Researcher: This site on a CoA binding domain protein from Bacillota mixes hydrophobic side chains and exposed backbone with charged groups. How can a helical minibinder satisfy them together?

Target: MFANDILKNNQTFAVIGVSPDPEKYSYRIFKRLLENGYQTYGISPRYENIDGIPIYPDLSSVPAKIEVAVFVVNPKIGATYVTQCQEAGVQYLWMQPGTYDDALIDTLSQSQIPYVLDCILQRCPEK

Starting binder: NVTARDALREVREYARTRRKSTLDRIERLVNRYPDGRALHYLFSSLGQIYDFRDDDDDDDDGVRRLRRRMDRALDRLLAFVERAAAAE

Here is the predicted structure of the unmutated complex.
Amino acid sequence: MFANDILKNNQTFAVIGVSPDPEKYSYRIFKRLLENGYQTYGISPRYENIDGIPIYPDLSSVPAKIEVAVFVVNPKIGATYVTQCQEAGVQYLWMQPGTYDDALIDTLSQSQIPYVLDCILQRCPEK
Amino acid sequence: NVTARDALREVREYARTRRKSTLDRIERLVNRYPDGRALHYLFSSLGQIYDFRDDDDDDDDGVRRLRRRMDRALDRLLAFVERAAAAE
Repeated sequence: MFANDILKNNQTFAVIGVSPDPEKYSYRIFKRLLENGYQTYGISPRYENIDGIPIYPDLSSVPAKIEVAVFVVNPKIGATYVTQCQEAGVQYLWMQPGTYDDALIDTLSQSQIPYVLDCILQRCPEK
Repeated sequence: NVTARDALREVREYARTRRKSTLDRIERLVNRYPDGRALHYLFSSLGQIYDFRDDDDDDDDGVRRLRRRMDRALDRLLAFVERAAAAE
């Protein structure tokens, strides 16, 4: 599966749209990647820290080269991040369920960044 | 053991009533369902669509857009469990 190859061959992940609420999928996905040993950077314009972990306002402020950008925002907000991902040299886009519509998929296809439509919570086991 | 018929019953009940307690039962079922990757993906779509809504989703147009997205996710979940139940 293409999604499993992304997880096997990459180490540095951004999670776009992180939230501090443990009942939210955005928080659960962020923590799941950390628990599975990935270098995981949270992106949010709203929060500077989640559970003692620094959160960054945009991709350019992350002190690492991001290989995979995981989207955990609705398609309207997600569309505003595609250019940031291109400019940061992100190698793969990972679109969680609920983060894409037909218009965004057209945009992703035109960006020529490879992408997958899949769920981190299913591919990365609980630890 | 949880079967596709168990899941189908609860998804149909949710489609009829829209009660949160039915979603909680479905979640427990899909967590126990063997080989349930597709079922988990389709079920989690309902929760993720809701979690990723924006502030505009609180007005009448936003509520209608959110409802349409959730209804589409529910239809996909229902179609899957119907096919799986027919195969058991």

Modeller: The starting design presents mainly its third helix. Every structure and outcome here is computed, not measured.

Researcher: Is binding gained or reduced with D51R?

Modeller: Greatly reduced, by prediction. Binder Asp51 lies against target Lys24 and Tyr25, hydrogen-bonding to the latter's backbone. Arginine gives no reliable pose, probably because it cannot accept that bond and brings positive charge beside the lysine.

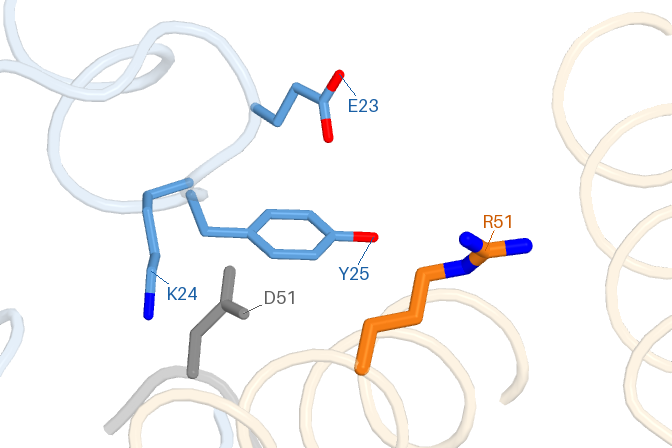
D51R overlaid on the earlier pose near target Glu23, Lys24 and Tyr25, with the old side chain gray, the new orange and target residues blue. Here and below, any dashes link polar atoms that lie close in one sampled model; the text follows the consensus of the predictions, so the two can differ.

Researcher: I need a binder at least as good as the running best. Does F43Y clear that bar?

Modeller: Yes, it is predicted to surpass it, so it carries forward. Binder Phe43 has no steady contact, and tyrosine only grazes target Tyr25, while two backbone hydrogen bonds disappear elsewhere. The contacts don't explain the gain.

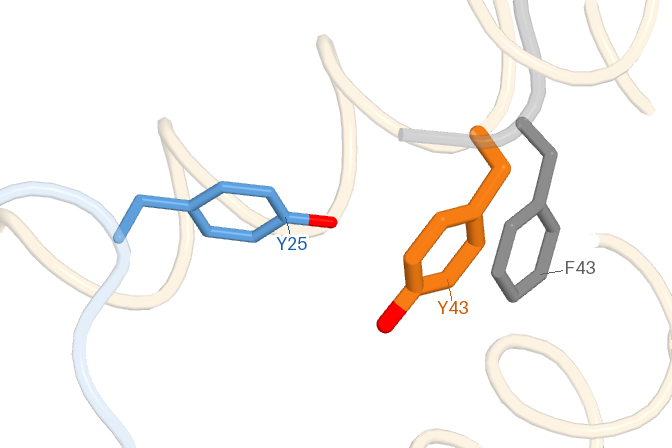
F43Y beside target Tyr25.

Researcher: Would S44A leave the binder binding any differently?

Modeller: Essentially no differently, as modelled, so it isn't kept. Serine rests on target Pro97, and alanine also reaches Tyr25. The hydroxyl seems dispensable between these rings.

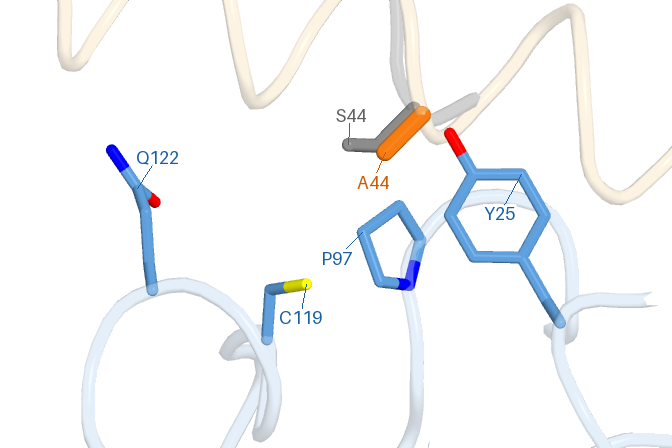
S44A near target Tyr25, Pro97, Cys119 and Gln122.

Researcher: Would swapping in S45R, F52H, D54T and D56N improve our hit?

Modeller: No, a large predicted setback, with no dependable pose. Binder Phe52 normally covers target Val72, Val73, Asn74 and Thr99, and binder Asp54 pairs with target Lys24. A more polar ring or the missing charge could hurt, but the four mutations aren't separable.

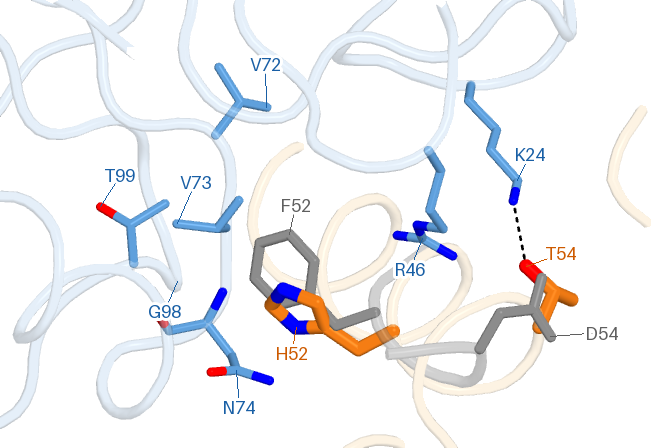
F52H and D54T near target Lys24, Val72, Val73, Asn74 and Thr99.

Researcher: Is binding gained or reduced with R37A, S44A, G47A and D61E?

Modeller: Predicted binding is gained, and all four carry forward. Binder Ala37 removes a positive charge near target Arg123, and its backbone bonds to Gln122. Binder Ala44 and Ala47 both pack against target Tyr25, which Gly47 only brushed; Glu61 makes no steady contact. Less repulsion and a steadier helix may contribute, though S44A alone was neutral.

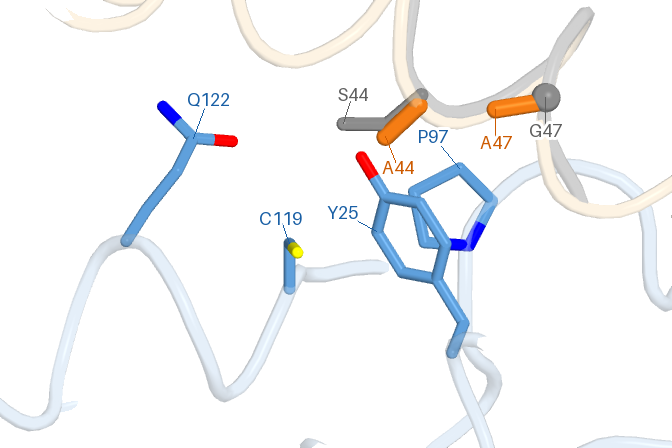
S44A and G47A near target Tyr25 and Pro97.

Researcher: Does a variant with A44I, F52V and D54G at least match the running best?

Modeller: No, it is predicted to fall far short, and the pose shifts. Binder Ile44 loses alanine's packing on target Tyr25 and Pro97, Val52 misses target Thr99, and Gly54 gives up the salt bridge to target Lys24. Any of these could matter.

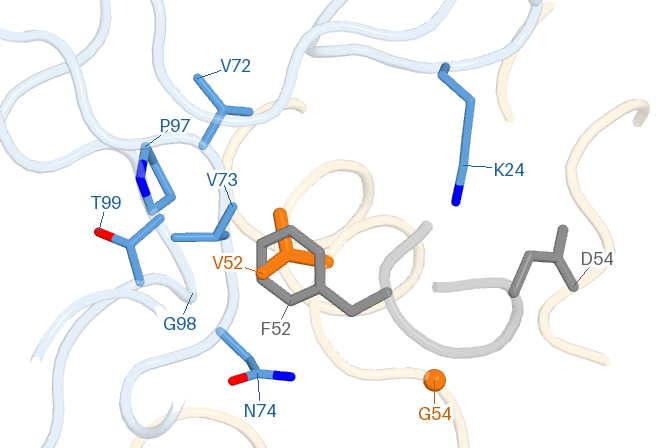
F52V and D54G near target Lys24, Val72, Val73, Asn74 and Thr99.

Researcher: Would H40K, D60E and F80Y change binding?

Modeller: Yes, stronger binding is predicted, making this the running best. Binder Lys40 leans on target Gln122 as histidine did, and the backbone of binder Tyr41 gains a bond to that glutamine. The other two mutations, in the fourth helix, make no steady contact. Which one helps is unclear.

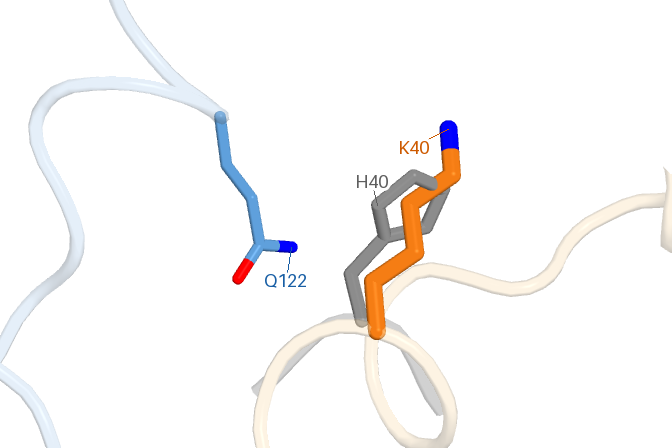
H40K beside target Gln122.

Researcher: Would Y41L, Q48V, D51Q and R65H improve our hit?

Modeller: No, the prediction is a major setback. Binder Leu41 loses tyrosine's packing on target Pro97 and Asp118 and its hydrogen bond to Tyr100. Binder Val48 cannot bond to target Gln96 as glutamine does. Binder Gln51 and His65 find new hydrogen bonds, apparently without compensating.

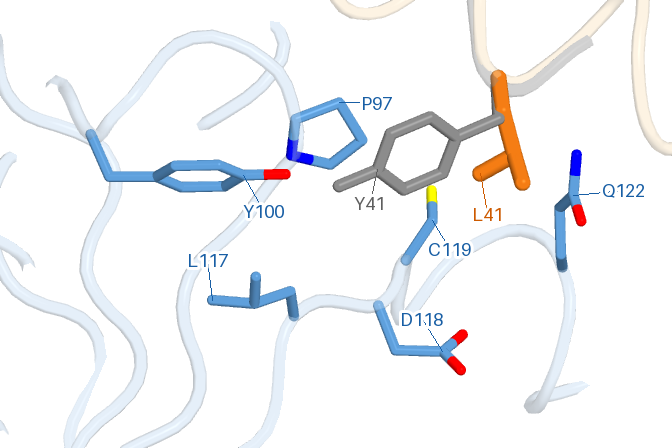
Y41L near target Pro97, Tyr100, Asp118 and Gln122.

Researcher: Is binding gained or reduced with A44F, A47S, R53K and D54S?

Modeller: Reduced, in the prediction. Binder Phe44 extends to target Cys119, Leu121 and Gln122, and binder Ser47 bonds to target Tyr25. But binder Ser54 trades the salt bridge with target Lys24 for a hydrogen bond, and binder Gln48 releases target Gln96. Extra contact may not repay disturbed polar pairs.

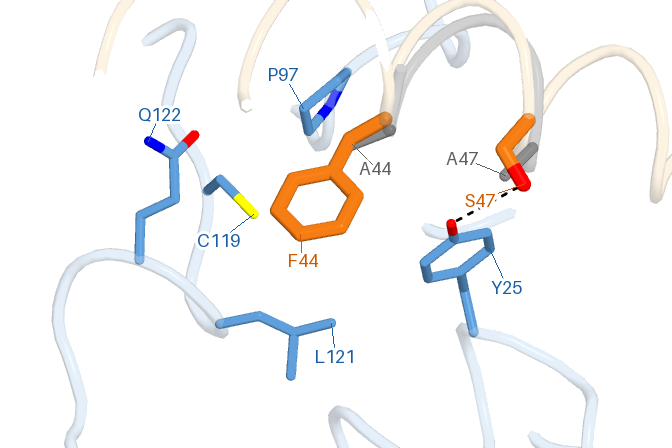
A44F and A47S near target Tyr25, Pro97, Cys119, Leu121 and Gln122.

Researcher: Do A44N, I49A and R65Q clear the bar set by the running best?

Modeller: No, they fall short as modelled. Binder Asn44 adds hydrogen bonds to target Tyr25 and Gln122, and binder Gln65 removes a like charge near target Lys76, but binder Ala49 loses isoleucine's contact with target Gly98. Lost packing or a crowded asparagine could be responsible.

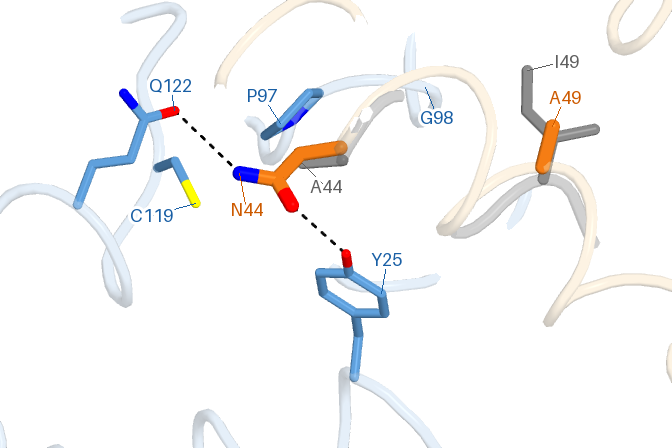
A44N and I49A near target Tyr25, Pro97, Gly98 and Gln122.

Researcher: Would A37E, S45G and D56L make the binder bind differently?

Modeller: No real difference is expected, so the running best stays. Binder Glu37 gains a salt bridge to target Arg123 and another bond to Gln122, while binder Gly45 loosens the contact with target Pro97 and Leu56 has no steady partner. These effects may cancel.

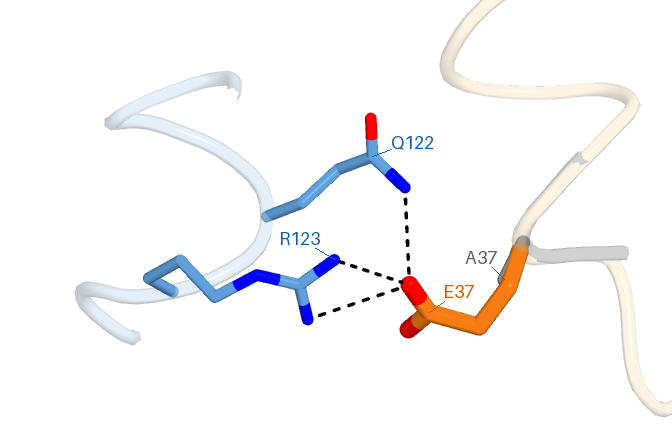
A37E near target Gln122 and Arg123.

Researcher: Would D56V, M70H, R72E and A84L be an improvement?

Modeller: No, a lateral change by prediction, and it isn't kept. Binder Asp56, in a loop, only skims target Asn74, and valine loses even that. The other positions have no steady contact before or after, which probably explains the tolerance.

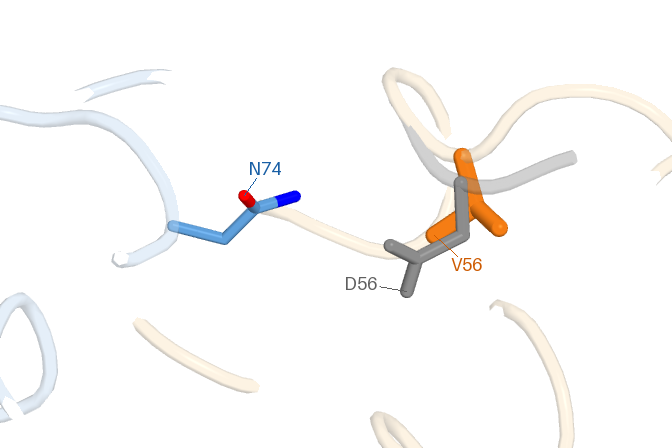
D56V near target Asn74.

Researcher: Is binding gained or reduced with E27L, A47K and D55S?

Modeller: Predicted binding drops sharply, leaving no credible pose. Binder Glu27 and Asp55 normally form salt bridges with target Arg28 and Arg46. Both acids go, while a long lysine replaces the alanine against target Tyr25. Lost charge pairing and crowding are both plausible causes.

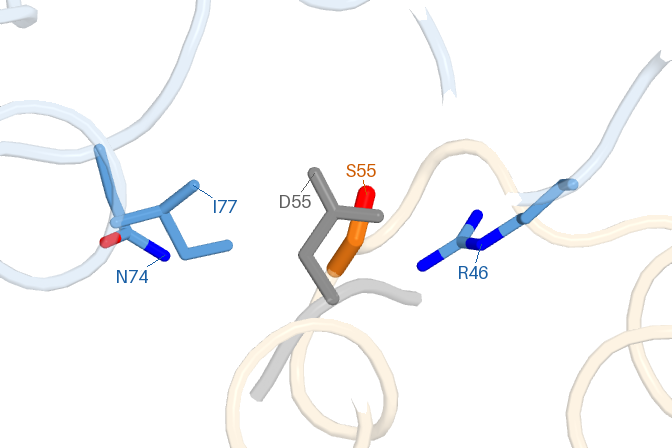
D55S near target Arg46, Asn74 and Ile77.

Researcher: Is the Q48R variant at least as good as the running best?

Modeller: No, it is predicted to be far worse, with no trustworthy pose. Binder Gln48 packs against target Tyr25 and hydrogen-bonds to Gln96. Arginine is longer and charged, and probably cannot fit where the neutral amide does.

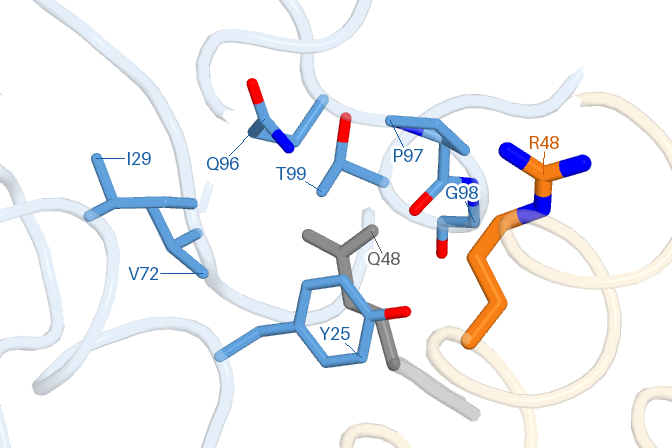
Q48R overlaid on the earlier pose near target Tyr25, Gln96 and Pro97.

Researcher: Would Q48W bind any differently from the running best?

Modeller: Yes, much more weakly by prediction, again without a reliable pose. Tryptophan offers a large hydrophobic surface but lacks the amide that meets target Gln96. The position seems to need both modest size and hydrogen bonding.

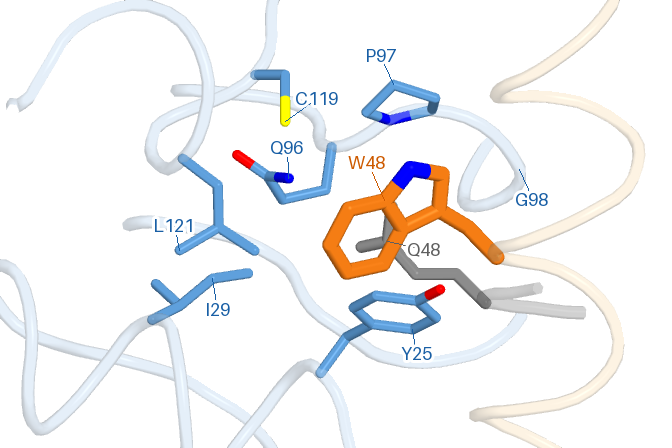
Q48W near target Tyr25, Ile29, Gln96 and Pro97.

Researcher: Would swapping in A44D improve our hit?

Modeller: No, a large modelled setback. Aspartate hydrogen-bonds to target Tyr25 but loses alanine's packing on Pro97, and binder Ala37 and Lys40 lose their contacts with target Gln122. Shielding a charge from water here likely costs more than one bond returns.

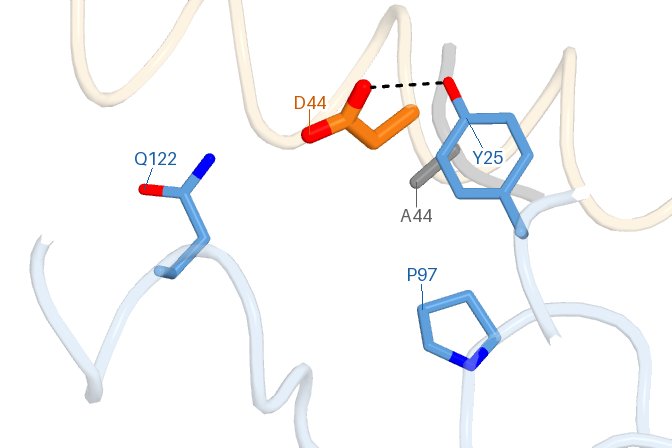
A44D near target Tyr25, Pro97 and Gln122.

Researcher: Is binding gained or reduced with D54Y?

Modeller: Reduced, as computed. The salt bridge to target Lys24 disappears and tyrosine finds no steady partner. Binder Gln48 also loses target Tyr25 and Gln96, suggesting that the acid helps seat this stretch of helix.

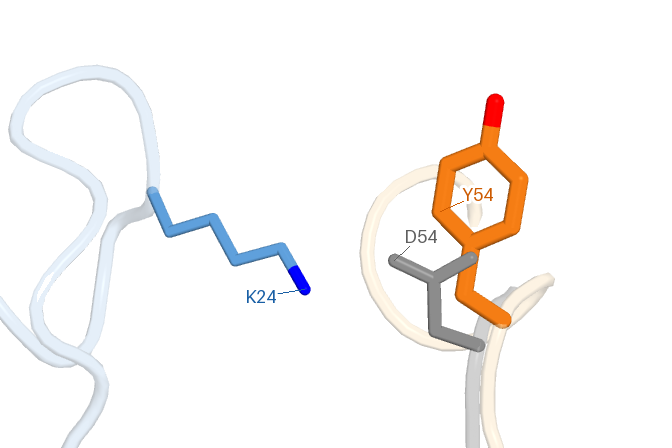
D54Y beside target Lys24.

Researcher: Do E27L, A47L, F52V and D54Y together clear the bar?

Modeller: No, they are predicted to fall far short, with no convincing pose. They remove the acids facing target Arg28 and Lys24, add bulk against Tyr25 and shrink the side chain covering Val72. D54Y is unfavorable alone; the others' shares are unknown.

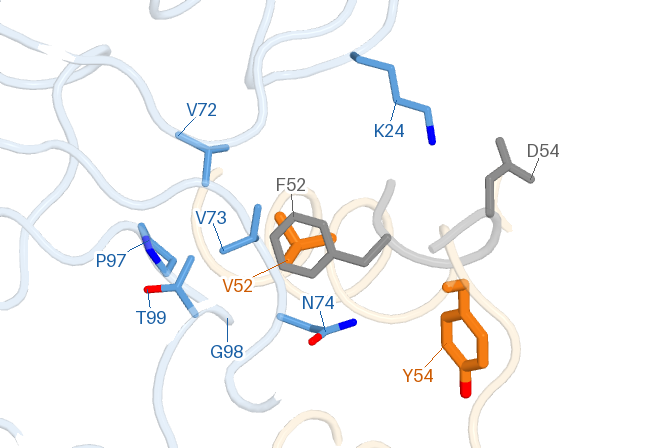
F52V and D54Y near target Lys24, Val72, Val73, Asn74 and Thr99.

Researcher: Which design is best overall?

Modeller: The one carrying R37A, H40K, F43Y, S44A, G47A, D60E, D61E and F80Y. It is predicted to bind far better than the start, with a confidently modelled interface.

Final binder: NVTARDALREVREYARTRRKSTLDRIERLVNRYPDGAALKYLYASLAQIYDFRDDDDDDEEGVRRLRRRMDRALDRLLAYVERAAAAE

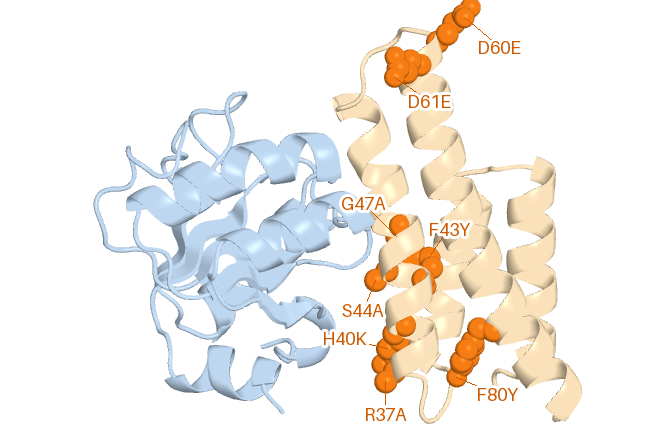
The final complex, with the target pale blue, the binder pale orange and changed side chains as orange spheres.

Researcher: What does this target want from a binder?

Modeller: The predictions favor a helix seated closely against target Tyr25 and Pro97. Single mutations support binder Gln48 bonding to target Gln96, binder Asp51 and Asp54 beside target Lys24, a small uncharged residue at binder position 44, and tyrosine over phenylalanine at 43.

Evidence from combined mutations is less certain. It favors binder Tyr41 reaching target Tyr100, Ala47 against target Tyr25, Ile49 on target Gly98, Phe52 over target Val72, and the acids Glu27 and Asp55 facing target arginines. Binder positions 37 and 56 look more tolerant.

The predictions argue against bulk at binder position 48, an acid at 44, positive charge at 51 and giving up the salt bridges. Added contacts alone don't ensure better predicted binding.